An antibody Fv against a plasmid stabilization protein, swap by swap

The starting design was an antibody Fv set against a bacterial plasmid stabilization system protein. Its heavy chain (HC) reached across the target's loops and strands to a helix, while its light chain (LC) met one of those loops. All structures and binding outcomes here were estimated by computation, and none was measured.

Target: MPHVIVTAGAAEGLERCRQFLATKAPEAARRAGQAIERQLRLLETAPDIGRPFPEMPELRELVIAFGDSGYVALYRHEPTADAVYVLAFRHQKEAGY

Starting design: VH: EVQLVQSGAEVKKPGESLKISCKGSGYRFAYHGIAWVRQMPGKGLEWMGMILLVISDTRYSPSFQGQVTISADKSITTAYLQWSSLKASDTAMYYCARLVSSIGSRLDYWGQGTLVTVSS VL: DIVMTQTPLSSPVTLGQPASISCRSSQSLVDSDGENGLSWLQQRPGQPPRLLIYKASNRFSGVPDRFSGSGAGTDFTLKISRVEAEDVGVYYCMQGFRLPRTFGGGTKVEIK

A model of the two together, with the target as the first chain:
């Protein structure tokens, strides 16, 4: 099973999303964090589950539902390294990368 | 306010090198890409390539592959376009634009342009 | 490469009258989410381009509501409901669906 590695760019996106939600609803921020962790863990068993990223189809996006909206993780599956690199993270309503 | 400020006009001779800059402000520079667009005198727009800063990845139009280098320095929120050896046919206006890389990718904010004139 | 074809090349318009600009792509621009990867840009004389419309029909921040985009797949239209003097310039479509990104040849809007 590939190791899921969260890069600095993704960690910054995760913290940005946590801070935004925590300001409004701290308990929801904790539940969102748990949902995000569960969904990222799916990449250990199904690394190609995300949709191809239109600009660079070797990258994929994992859409993570939460409440009425969700989050998006940009990642790359590297089979030769037996790894999944989570490169960026955003709320679904953000404009993109 | 999102702003892209480009370096000033350049007058060069064929064979000289050149590196022009595009400094972003008013947004988290590392979260978006930068595209470079050429406009030859009296002509339309040509997409040269981009750098997607979230992953530090560059892509070029086939017409510009090997002709220019796109790079960035995140620490000073600046993207670059450079030539190792200019030609007279490189005379043009060069724009940088902020790339929103998502479904329906777009160029939402543009720099003022850098005029490059290459002549003997 | 996706070829973007604009018509007309030039659109002289009486002030206050509508203008309509067409853009056709050589391939469908519809992605897996059903969105169209097409933008419209305006370049006023002596100025850099600016974004007007993205995803075929979404008006960018600060763009007047007299500008509208429509269409899907391979056929797209930019309309200006009532042309003003400040609307003089060249309009470009751009596809944001596949690399390399490509522009239409431009349509010059001018006051007659």
């Amino acid at each position: 099973m590939p190791h899921v590695i969260v890069t600095a760019g993704a960690a910054e996106g995760l913290e940005r999303c946590r801070q935004f939600l925590a300001t409004k609803a701290p308990e929801a921020a904790r539940r969102a964090g748990q949902a995000i962790e569960r969904q990222l863990r799916l990449l250990e068993t199904a690394p190609d589950i995300g949709r191809p990223f239109p600009e660079m189809p070797e990258l994929r996006e994992l859409v993570i539902a939460f409440g009425d909206s969700g989050y998006v993780a940009l990642y790359r599956h590297e089979p030769t390294a037996d790894a999944v690199y989570v490169l960026a993270f955003r709320h679904q309503k953000e404009a993109g990368y | 306010e999102v702003q892209l400020v480009q370096s000033g006009a350049e007058v060069k001779k064929p064979g000289e090198s050149l590196k022009i800059s595009c400094k972003g402000s008013g947004y988290r520079f590392a979260y978006h890409g930068i595209a470079w667009v050429r406009q030859m005198p009296g002509k339309g727009l040509e997409w040269m390539g981009m750098i997607l800063l979230v992953i530090s990845d560059t892509r070029y139009s086939p017409s510009f592959q090997g002709q220019v280098t796109i790079s960035a320095d995140k620490s000073i929120t600046t993207a670059y376009l450079q030539w190792s050896s200019l030609k007279a046919s490189d005379t043009a206006m060069y724009y940088c634009a902020r790339l929103v890389s998502s479904i329906g990718s777009r160029l939402d904010y543009w720099g003022q342009g850098t005029l490059v004139t290459v002549s003997s | 490469d996706i070829v973007m074809t604009q018509t007309p090349l030039s659109s002289p318009v009486t002030l206050g009258q509508p203008a309509s600009i067409s853009c056709r792509s050589s391939q469908s621009l519809v992605d897996s989410d059903g969105e169209n990867g097409l933008s419209w840009l305006q370049q006023r004389p002596g100025q850099p381009p600016r974004l007007l419309i993205y995803k075929a029909s979404n008006r960018f921040s600060g763009v007047p509501d007299r500008f509208s985009g429509s269409g899907a797949g391979t056929d797209f239209t930019l309309k200006i409901s009532r042309v003003e003097a400040e609307d003089v310039g060249v309009y470009y479509c751009m596809q944001g669906f596949r690399l390399p990104r490509t522009f239409g040849g431009g349509t010059k809007v001018e006051i007659k």

Residues are numbered sequentially along each chain, and those marked HC or LC are the binder's. The target loop from Arg51 to Glu58 was central to the site. There, target Glu55 met HC Ser105 and LC Arg101, and target Met56 lay against CDR-H2. CDR-H1 and CDR-H3 touched the target's C-terminal tail, which ends at Tyr97.

Trial 1 swapped HC Leu52 to Trp and HC Ser105 to His. Modelled with the target, this variant was seemingly a far weaker binder than the start. HC Leu52 in CDR-H2 had rested on target Met56, and HC Ser105 in CDR-H3 had hydrogen-bonded to target Glu55. The larger rings may have crowded these spots, but the variant could not be placed reliably, and neither swap was tested alone.

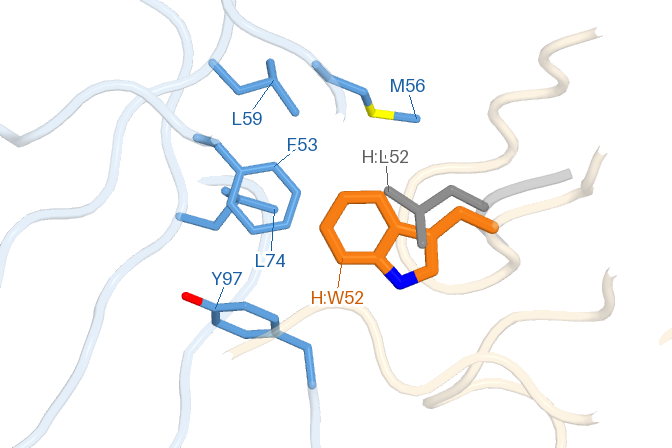
HC Leu52 to Trp near target Phe53, Met56 and Leu59, with the old side chain gray, the new one orange and target residues blue. Here and below, any dashes link polar atoms that lie close in one sampled model; the text goes by what most predictions agree on, which may be fewer bonds.

Trial 2 swapped HC Ser105 to Tyr and LC Asp33 to Tyr. What the pair did, basically, was sharply reduce predicted binding. It removed the serine that bonded to target Glu55 and the CDR-L1 carboxylate that paired with target Arg51. Tyrosine may have been too long to stand in for them, though no dependable structure emerged to show it.

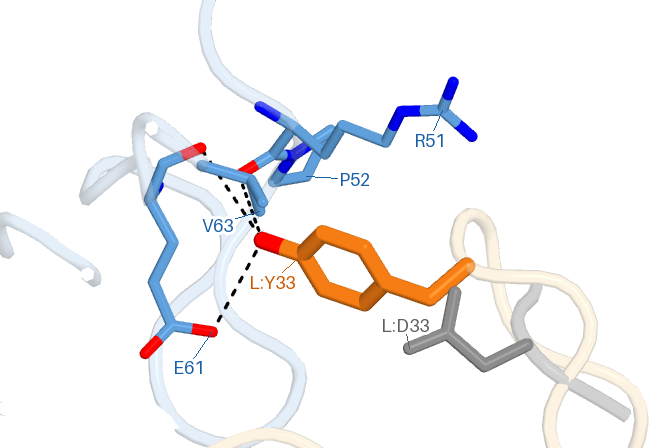
LC Asp33 to Tyr, with target Arg51, Pro52 and Glu61.

Given HC Val100 to Lys in trial 3, the binder was expected to bind much worse. This CDR-H3 valine had lain against target Ala95 and Gly96. The new pose was uncertain, but a long, charged side chain plausibly fitted poorly against such small, uncharged residues.

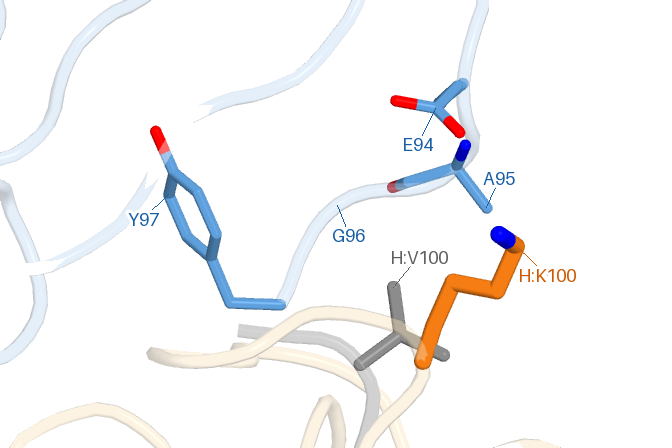
HC Val100 to Lys, laid onto the earlier pose, beside target Glu94 through Tyr97.

The HC Ile55 to Gly variant of trial 4 was modelled as a far weaker binder. The isoleucine, in CDR-H2, had touched Leu87 on a target strand. Glycine offers no side chain and loosens the backbone, either of which could explain why the prediction found no clear pose.

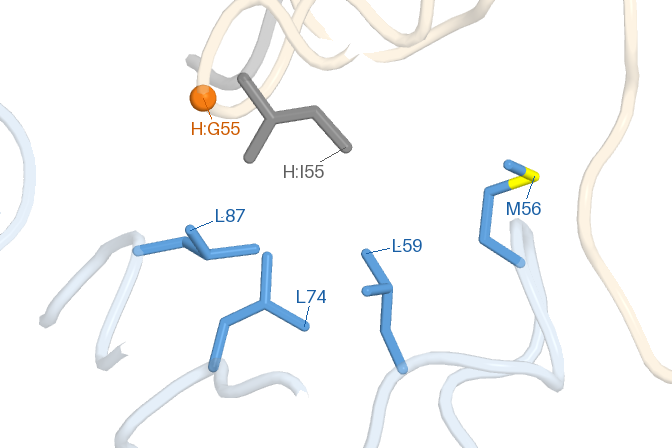
HC Ile55 to Gly, with target Met56, Leu59, Leu74 and Leu87.

In trial 5, what HC Arg28 to Ala did was cut predicted binding severely. This CDR-H1 arginine had no consistent contact with the target, and the variant's placement was unreliable, so the contacts did not explain the loss.

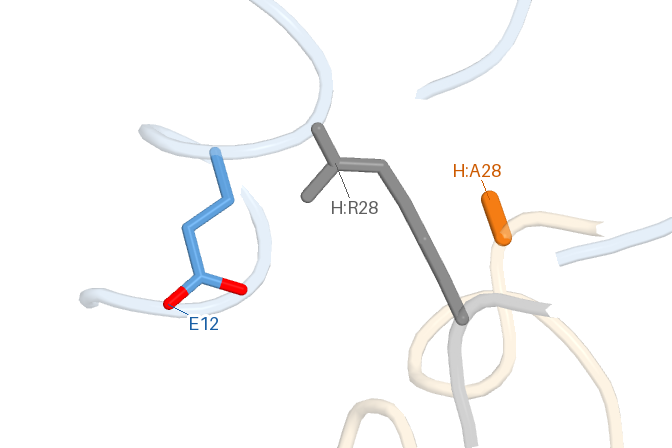
HC Arg28 to Ala, with target Glu12.

With HC Leu99 to Val and LC Arg101 to Ser in trial 6, the binder was predicted to bind far worse. HC Leu99 in CDR-H3 had only grazed target Glu55 and Tyr97, whereas LC Arg101 in CDR-L3 had formed a salt bridge with that glutamate. Losing the bridge was a plausible cause, but paired swaps and an unresolved pose left the question open.

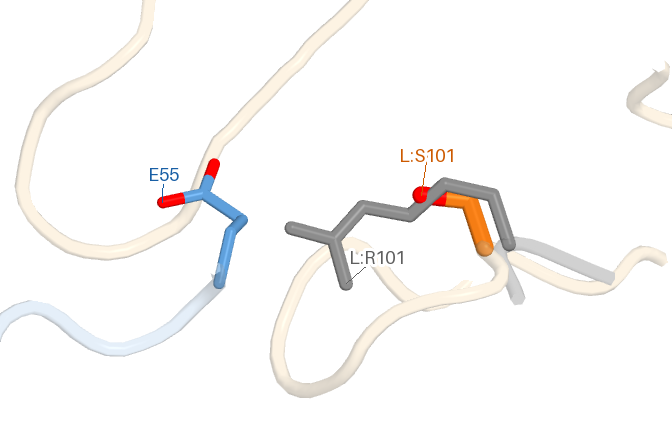
LC Arg101 to Ser, with target Glu55.

Trial 7 swapped HC His32 to Phe, and the modelled variant seemed a weaker binder. The CDR-H1 histidine had leaned on target Tyr97. Phenylalanine kept a ring but lacked the polar nitrogens, and without a trustworthy pose the cause stayed unclear. The start remained the best design so far.

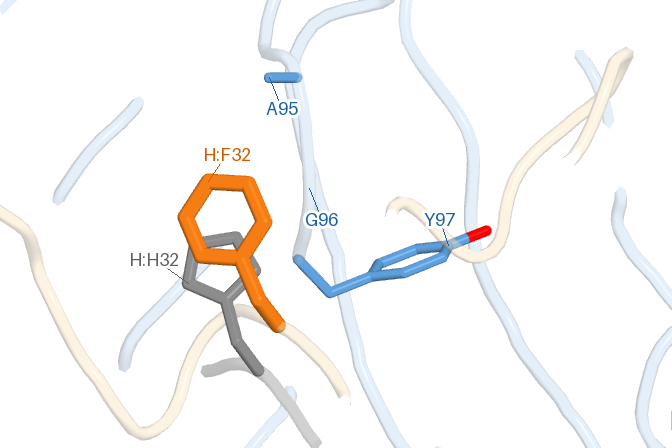
HC His32 to Phe, with target Ala95, Gly96 and Tyr97.

Trial 8 swapped HC Tyr31 to Gly, and its effect was to boost predicted binding. The CDR-H1 tyrosine had lain against and hydrogen-bonded to target Glu12 and Arg16. Glycine instead made a backbone-to-backbone hydrogen bond with target Tyr97, whose backbone HC Arg28 now bonded to as well. HC His32 shifted from target Tyr97 to Ala95, and some packing by HC Val54 and HC Val100 was lost. Removing the ring probably let the loop settle against the target's tail. The swap was kept.

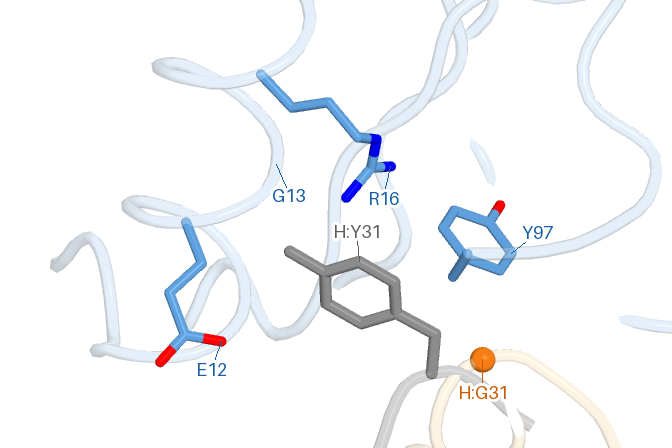
HC Tyr31 to Gly, with target Glu12, Arg16 and Tyr97.

Given HC Ile103 to Arg in trial 9, the binder was expected to bind better than the best design so far. The CDR-H3 isoleucine had simply rested on target Arg51. Arginine kept that contact, touched target Pro54, hydrogen-bonded to the backbone of target Pro52 and formed a salt bridge with target Glu61. These gains apparently outweighed having its positive charge close to target Arg51. The swap was carried forward.

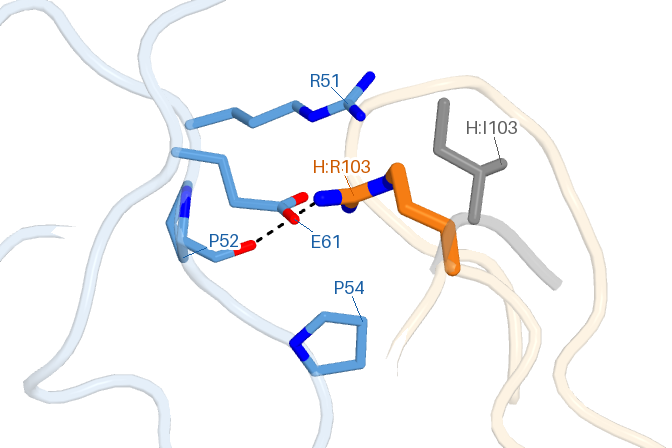
HC Ile103 to Arg, with target Arg51, Pro52, Pro54 and Glu61.

The HC His32 to Thr variant of trial 10, modelled in complex, was seemingly no different as a binder. Histidine had sat against target Gly96, which threonine only brushed, and packing shifted around target Phe53 and Glu55. The ring appeared dispensable in this setting, but the swap was not kept.

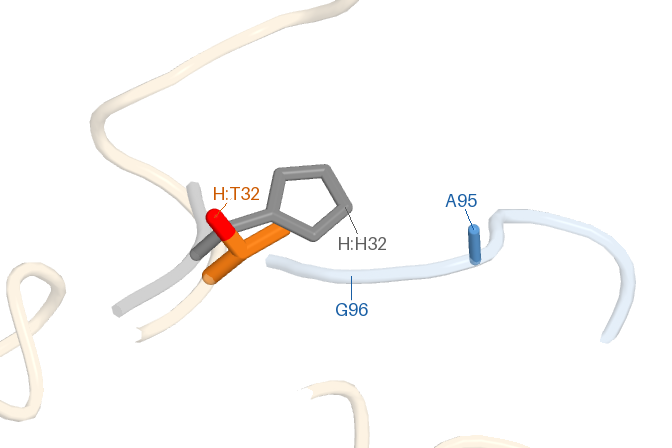
HC His32 to Thr, with target Ala95 and Gly96.

Trial 11 swapped HC Gly31 to Met and HC Asp57 to Phe. What they did together was greatly reduce predicted binding, leaving no credible pose. Renewed bulk at HC position 31 may have disrupted the backbone bond to target Tyr97. But HC Asp57 in CDR-H2 had touched target Met56, and a large ring there could also have been responsible. Both swaps were dropped.

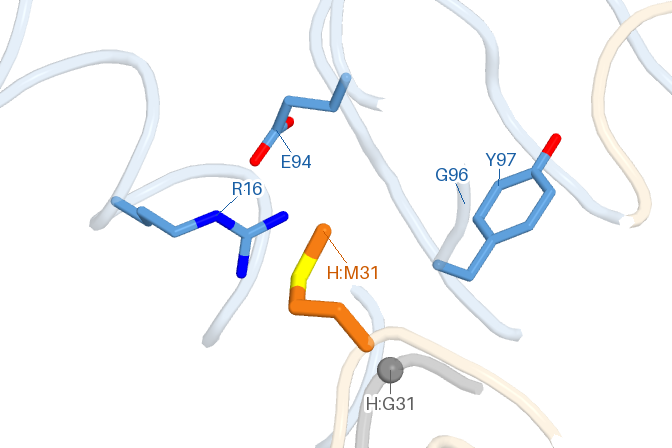
HC Gly31 to Met, with target Arg16, Glu94, Gly96 and Tyr97.

With LC Ser32 to Asp in trial 12, the binder was predicted to bind about as before. The CDR-L1 serine had skimmed target Arg51 and Pro52, and aspartate skimmed only the proline. The added negative charge formed no salt bridge with the nearby arginine, and serine stayed.

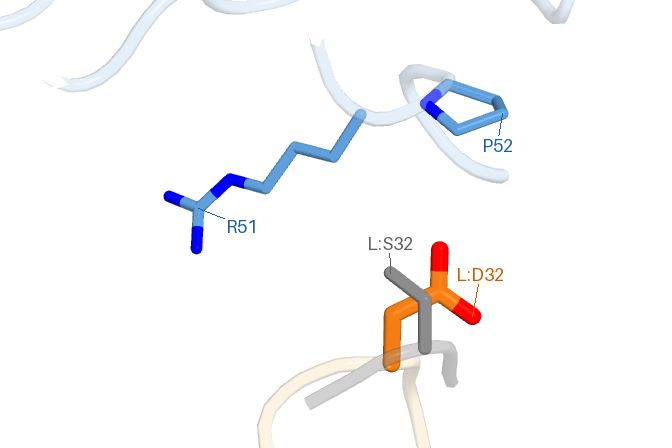
LC Ser32 to Asp, with target Arg51 and Pro52.

Trial 13 swapped HC Ser101 to Leu, giving a seemingly stronger binder in the model. This CDR-H3 serine had made only glancing contact with target Phe53, Glu55 and the tail. Leucine packed against target Phe53, probably filling a hydrophobic space that serine left open. HC Ile55 also reached target Leu59, and HC Arg103 bonded to the backbone of target Arg51. This became the best design so far.

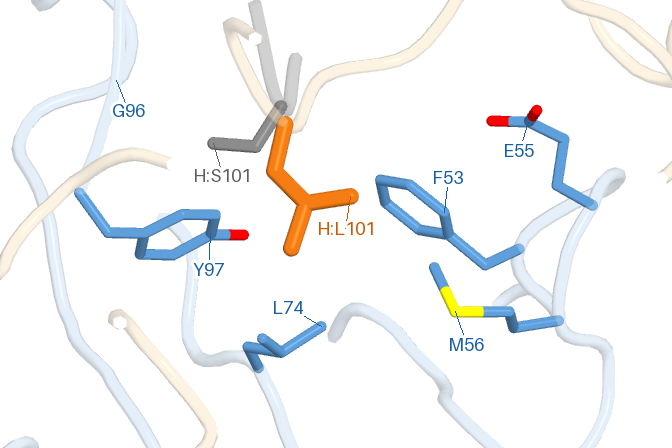
HC Ser101 to Leu, with target Phe53, Met56, Leu74 and Tyr97.

Trial 14 swapped LC Glu35 to Tyr and LC Arg101 to Tyr. Their net effect was to raise predicted binding. LC Glu35 in CDR-L1 had lacked a steady partner, but its replacement lay on target Pro54 and hydrogen-bonded to target Glu55. LC Tyr101 exchanged the salt bridge to that glutamate for a hydrogen bond and packing. Salt bridges from HC Arg103 to target Glu61 and from LC Asp33 to target Arg51 were lost. Tyrosine's ring and hydroxyl may suit a loop with proline next to glutamate, though neither swap could be credited alone. Both were kept.

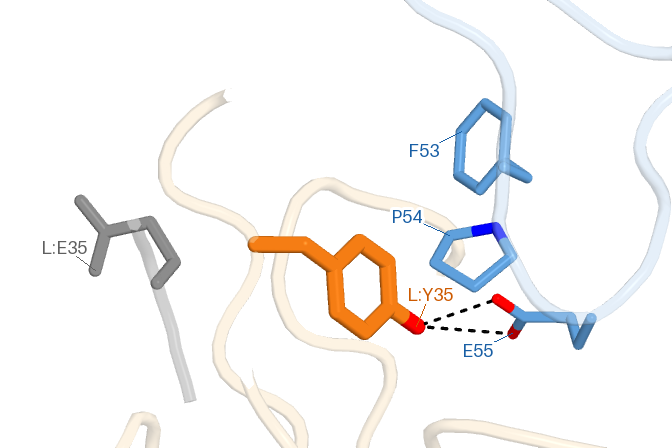
LC Glu35 to Tyr, with the old binder laid onto the new pose, beside target Phe53, Pro54 and Glu55.

Given LC Phe97 to Lys and LC Tyr101 to Gln in trial 15, the binder was expected to bind worse. LC Phe97 in CDR-L3 had covered target Pro54 and made a backbone hydrogen bond with target Glu55, while lysine hardly reached either. Glutamine kept a hydrogen bond to target Glu55 without the packing, and LC Tyr35 lost its own bond there. The salt bridges to target Arg51 and Glu61 returned, suggesting that they were worth less than the close aromatic fit. Neither swap was kept.

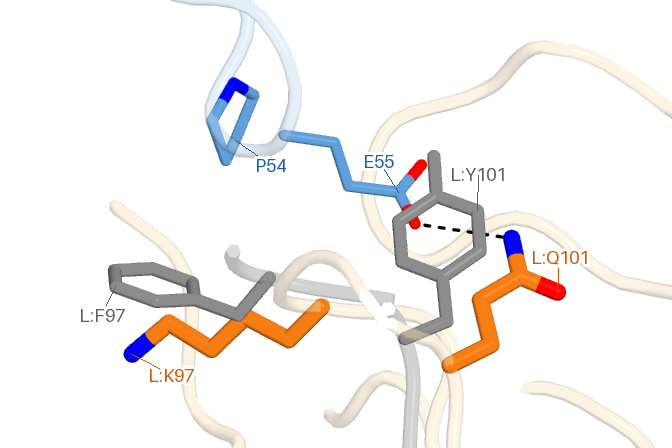
LC Phe97 to Lys and LC Tyr101 to Gln, with target Pro54 and Glu55.

The HC Arg59 to Tyr variant of trial 16 was modelled as a weaker binder. Tyrosine preserved this CDR-H2 position's contact with target Met56 but not its salt bridge to target Glu58. HC Asp57 gained a bridge to target Arg76, and the backbone bond to target Tyr97 passed from HC Gly31 to HC Leu101. Either the lost charge pair or the wider shift could have been the cost. Arginine stayed.

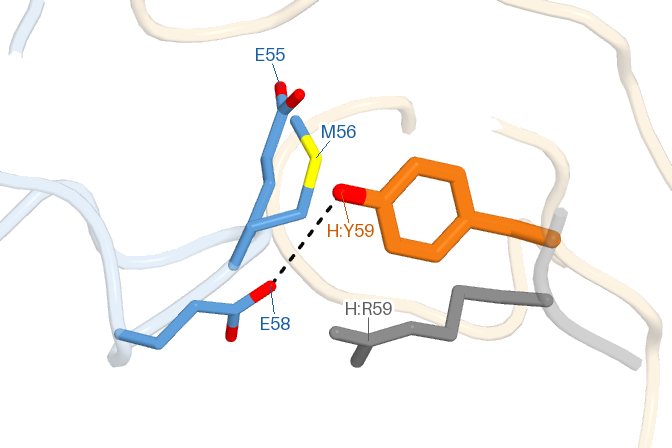
HC Arg59 to Tyr, with target Glu55, Met56 and Glu58.

In trial 17, what HC Leu101 to Arg did was lower predicted binding steeply. Arginine still touched target Phe53, and added a salt bridge to target Glu55 plus packing and a backbone bond with target Tyr97. However, HC Arg28, HC Gly31 and HC His32 all lost contacts with the target's tail. Fitting a long, charged side chain into a largely hydrophobic spot may have displaced CDR-H1. Leucine was retained.

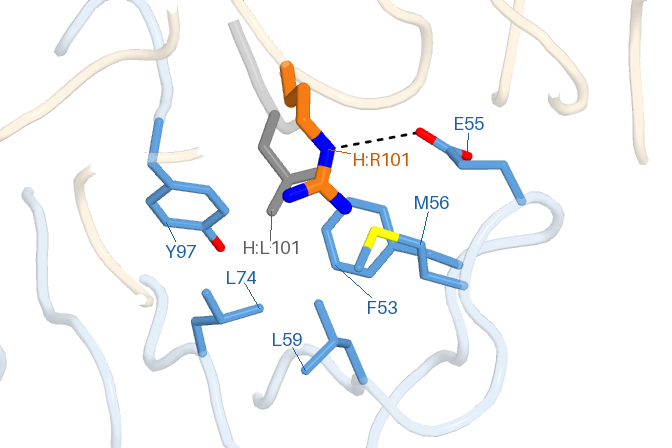
HC Leu101 to Arg, with target Phe53, Glu55, Leu74 and Tyr97.

With HC His32 to Phe and HC Arg103 to Pro in trial 18, the binder was predicted to bind much the same. Phenylalanine touched target Ala95 as well as Gly96. Proline lay against target Arg51 and Phe53, giving up the bond to target Pro52 but also removing the close like charge. LC Tyr35 moved from target Pro54 and Glu55 to Arg51. Gains and losses may have cancelled, and the contrast with trial 7 could reflect either the proline or the swaps kept since. Neither swap was adopted.

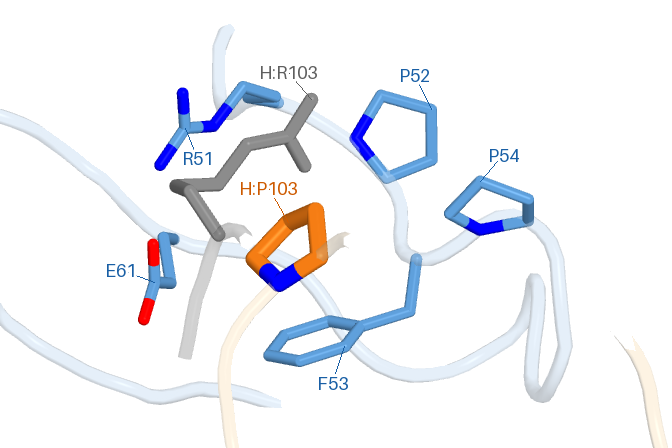
HC Arg103 to Pro, with target Arg51, Pro52, Phe53 and Glu61.

The best design overall was that of trial 14, predicted to bind far better than the start and with a confidently modelled interface. It carried HC Tyr31 to Gly, HC Ile103 to Arg, HC Ser101 to Leu, LC Glu35 to Tyr and LC Arg101 to Tyr.

Final design: VH: EVQLVQSGAEVKKPGESLKISCKGSGYRFAGHGIAWVRQMPGKGLEWMGMILLVISDTRYSPSFQGQVTISADKSITTAYLQWSSLKASDTAMYYCARLVLSRGSRLDYWGQGTLVTVSS VL: DIVMTQTPLSSPVTLGQPASISCRSSQSLVDSDGYNGLSWLQQRPGQPPRLLIYKASNRFSGVPDRFSGSGAGTDFTLKISRVEAEDVGVYYCMQGFRLPYTFGGGTKVEIK

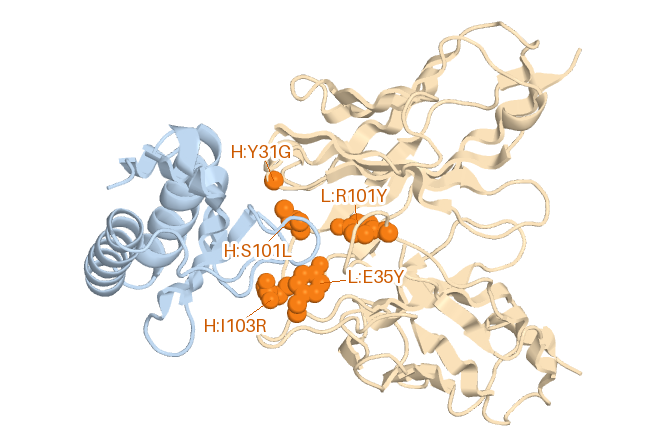
The whole final complex, with the target pale blue, the binder pale orange and side chains that differ from the start as orange spheres.

The predictions favored a binder that held both the target's central loop and its tail. Around target Pro54 and Glu55, they preferred aromatic rings and hydroxyl groups, supplied by LC Tyr35, LC Phe97, LC Tyr101 and the small HC Ser105. Target Phe53, Met56, Leu59 and Leu87 suited aliphatic partners, namely HC Leu101, HC Leu52 and HC Ile55. At the tail, HC Gly31 and HC Arg28 bonded to the target's backbone. Arginine was also favored at HC position 59, opposite target Glu58, and over isoleucine at HC position 103, though it appeared replaceable there.

They disfavored long, positively charged side chains at HC positions 100 and 101, and stripping back HC Ile55 or HC Arg28. Bulk at HC position 31 also looked best avoided, as did large rings at HC positions 52 and 105, although those rings were tried only in paired swaps. An extra salt bridge was generally a poor trade when it cost close packing on the target's loop or CDR-H1's hold on its tail.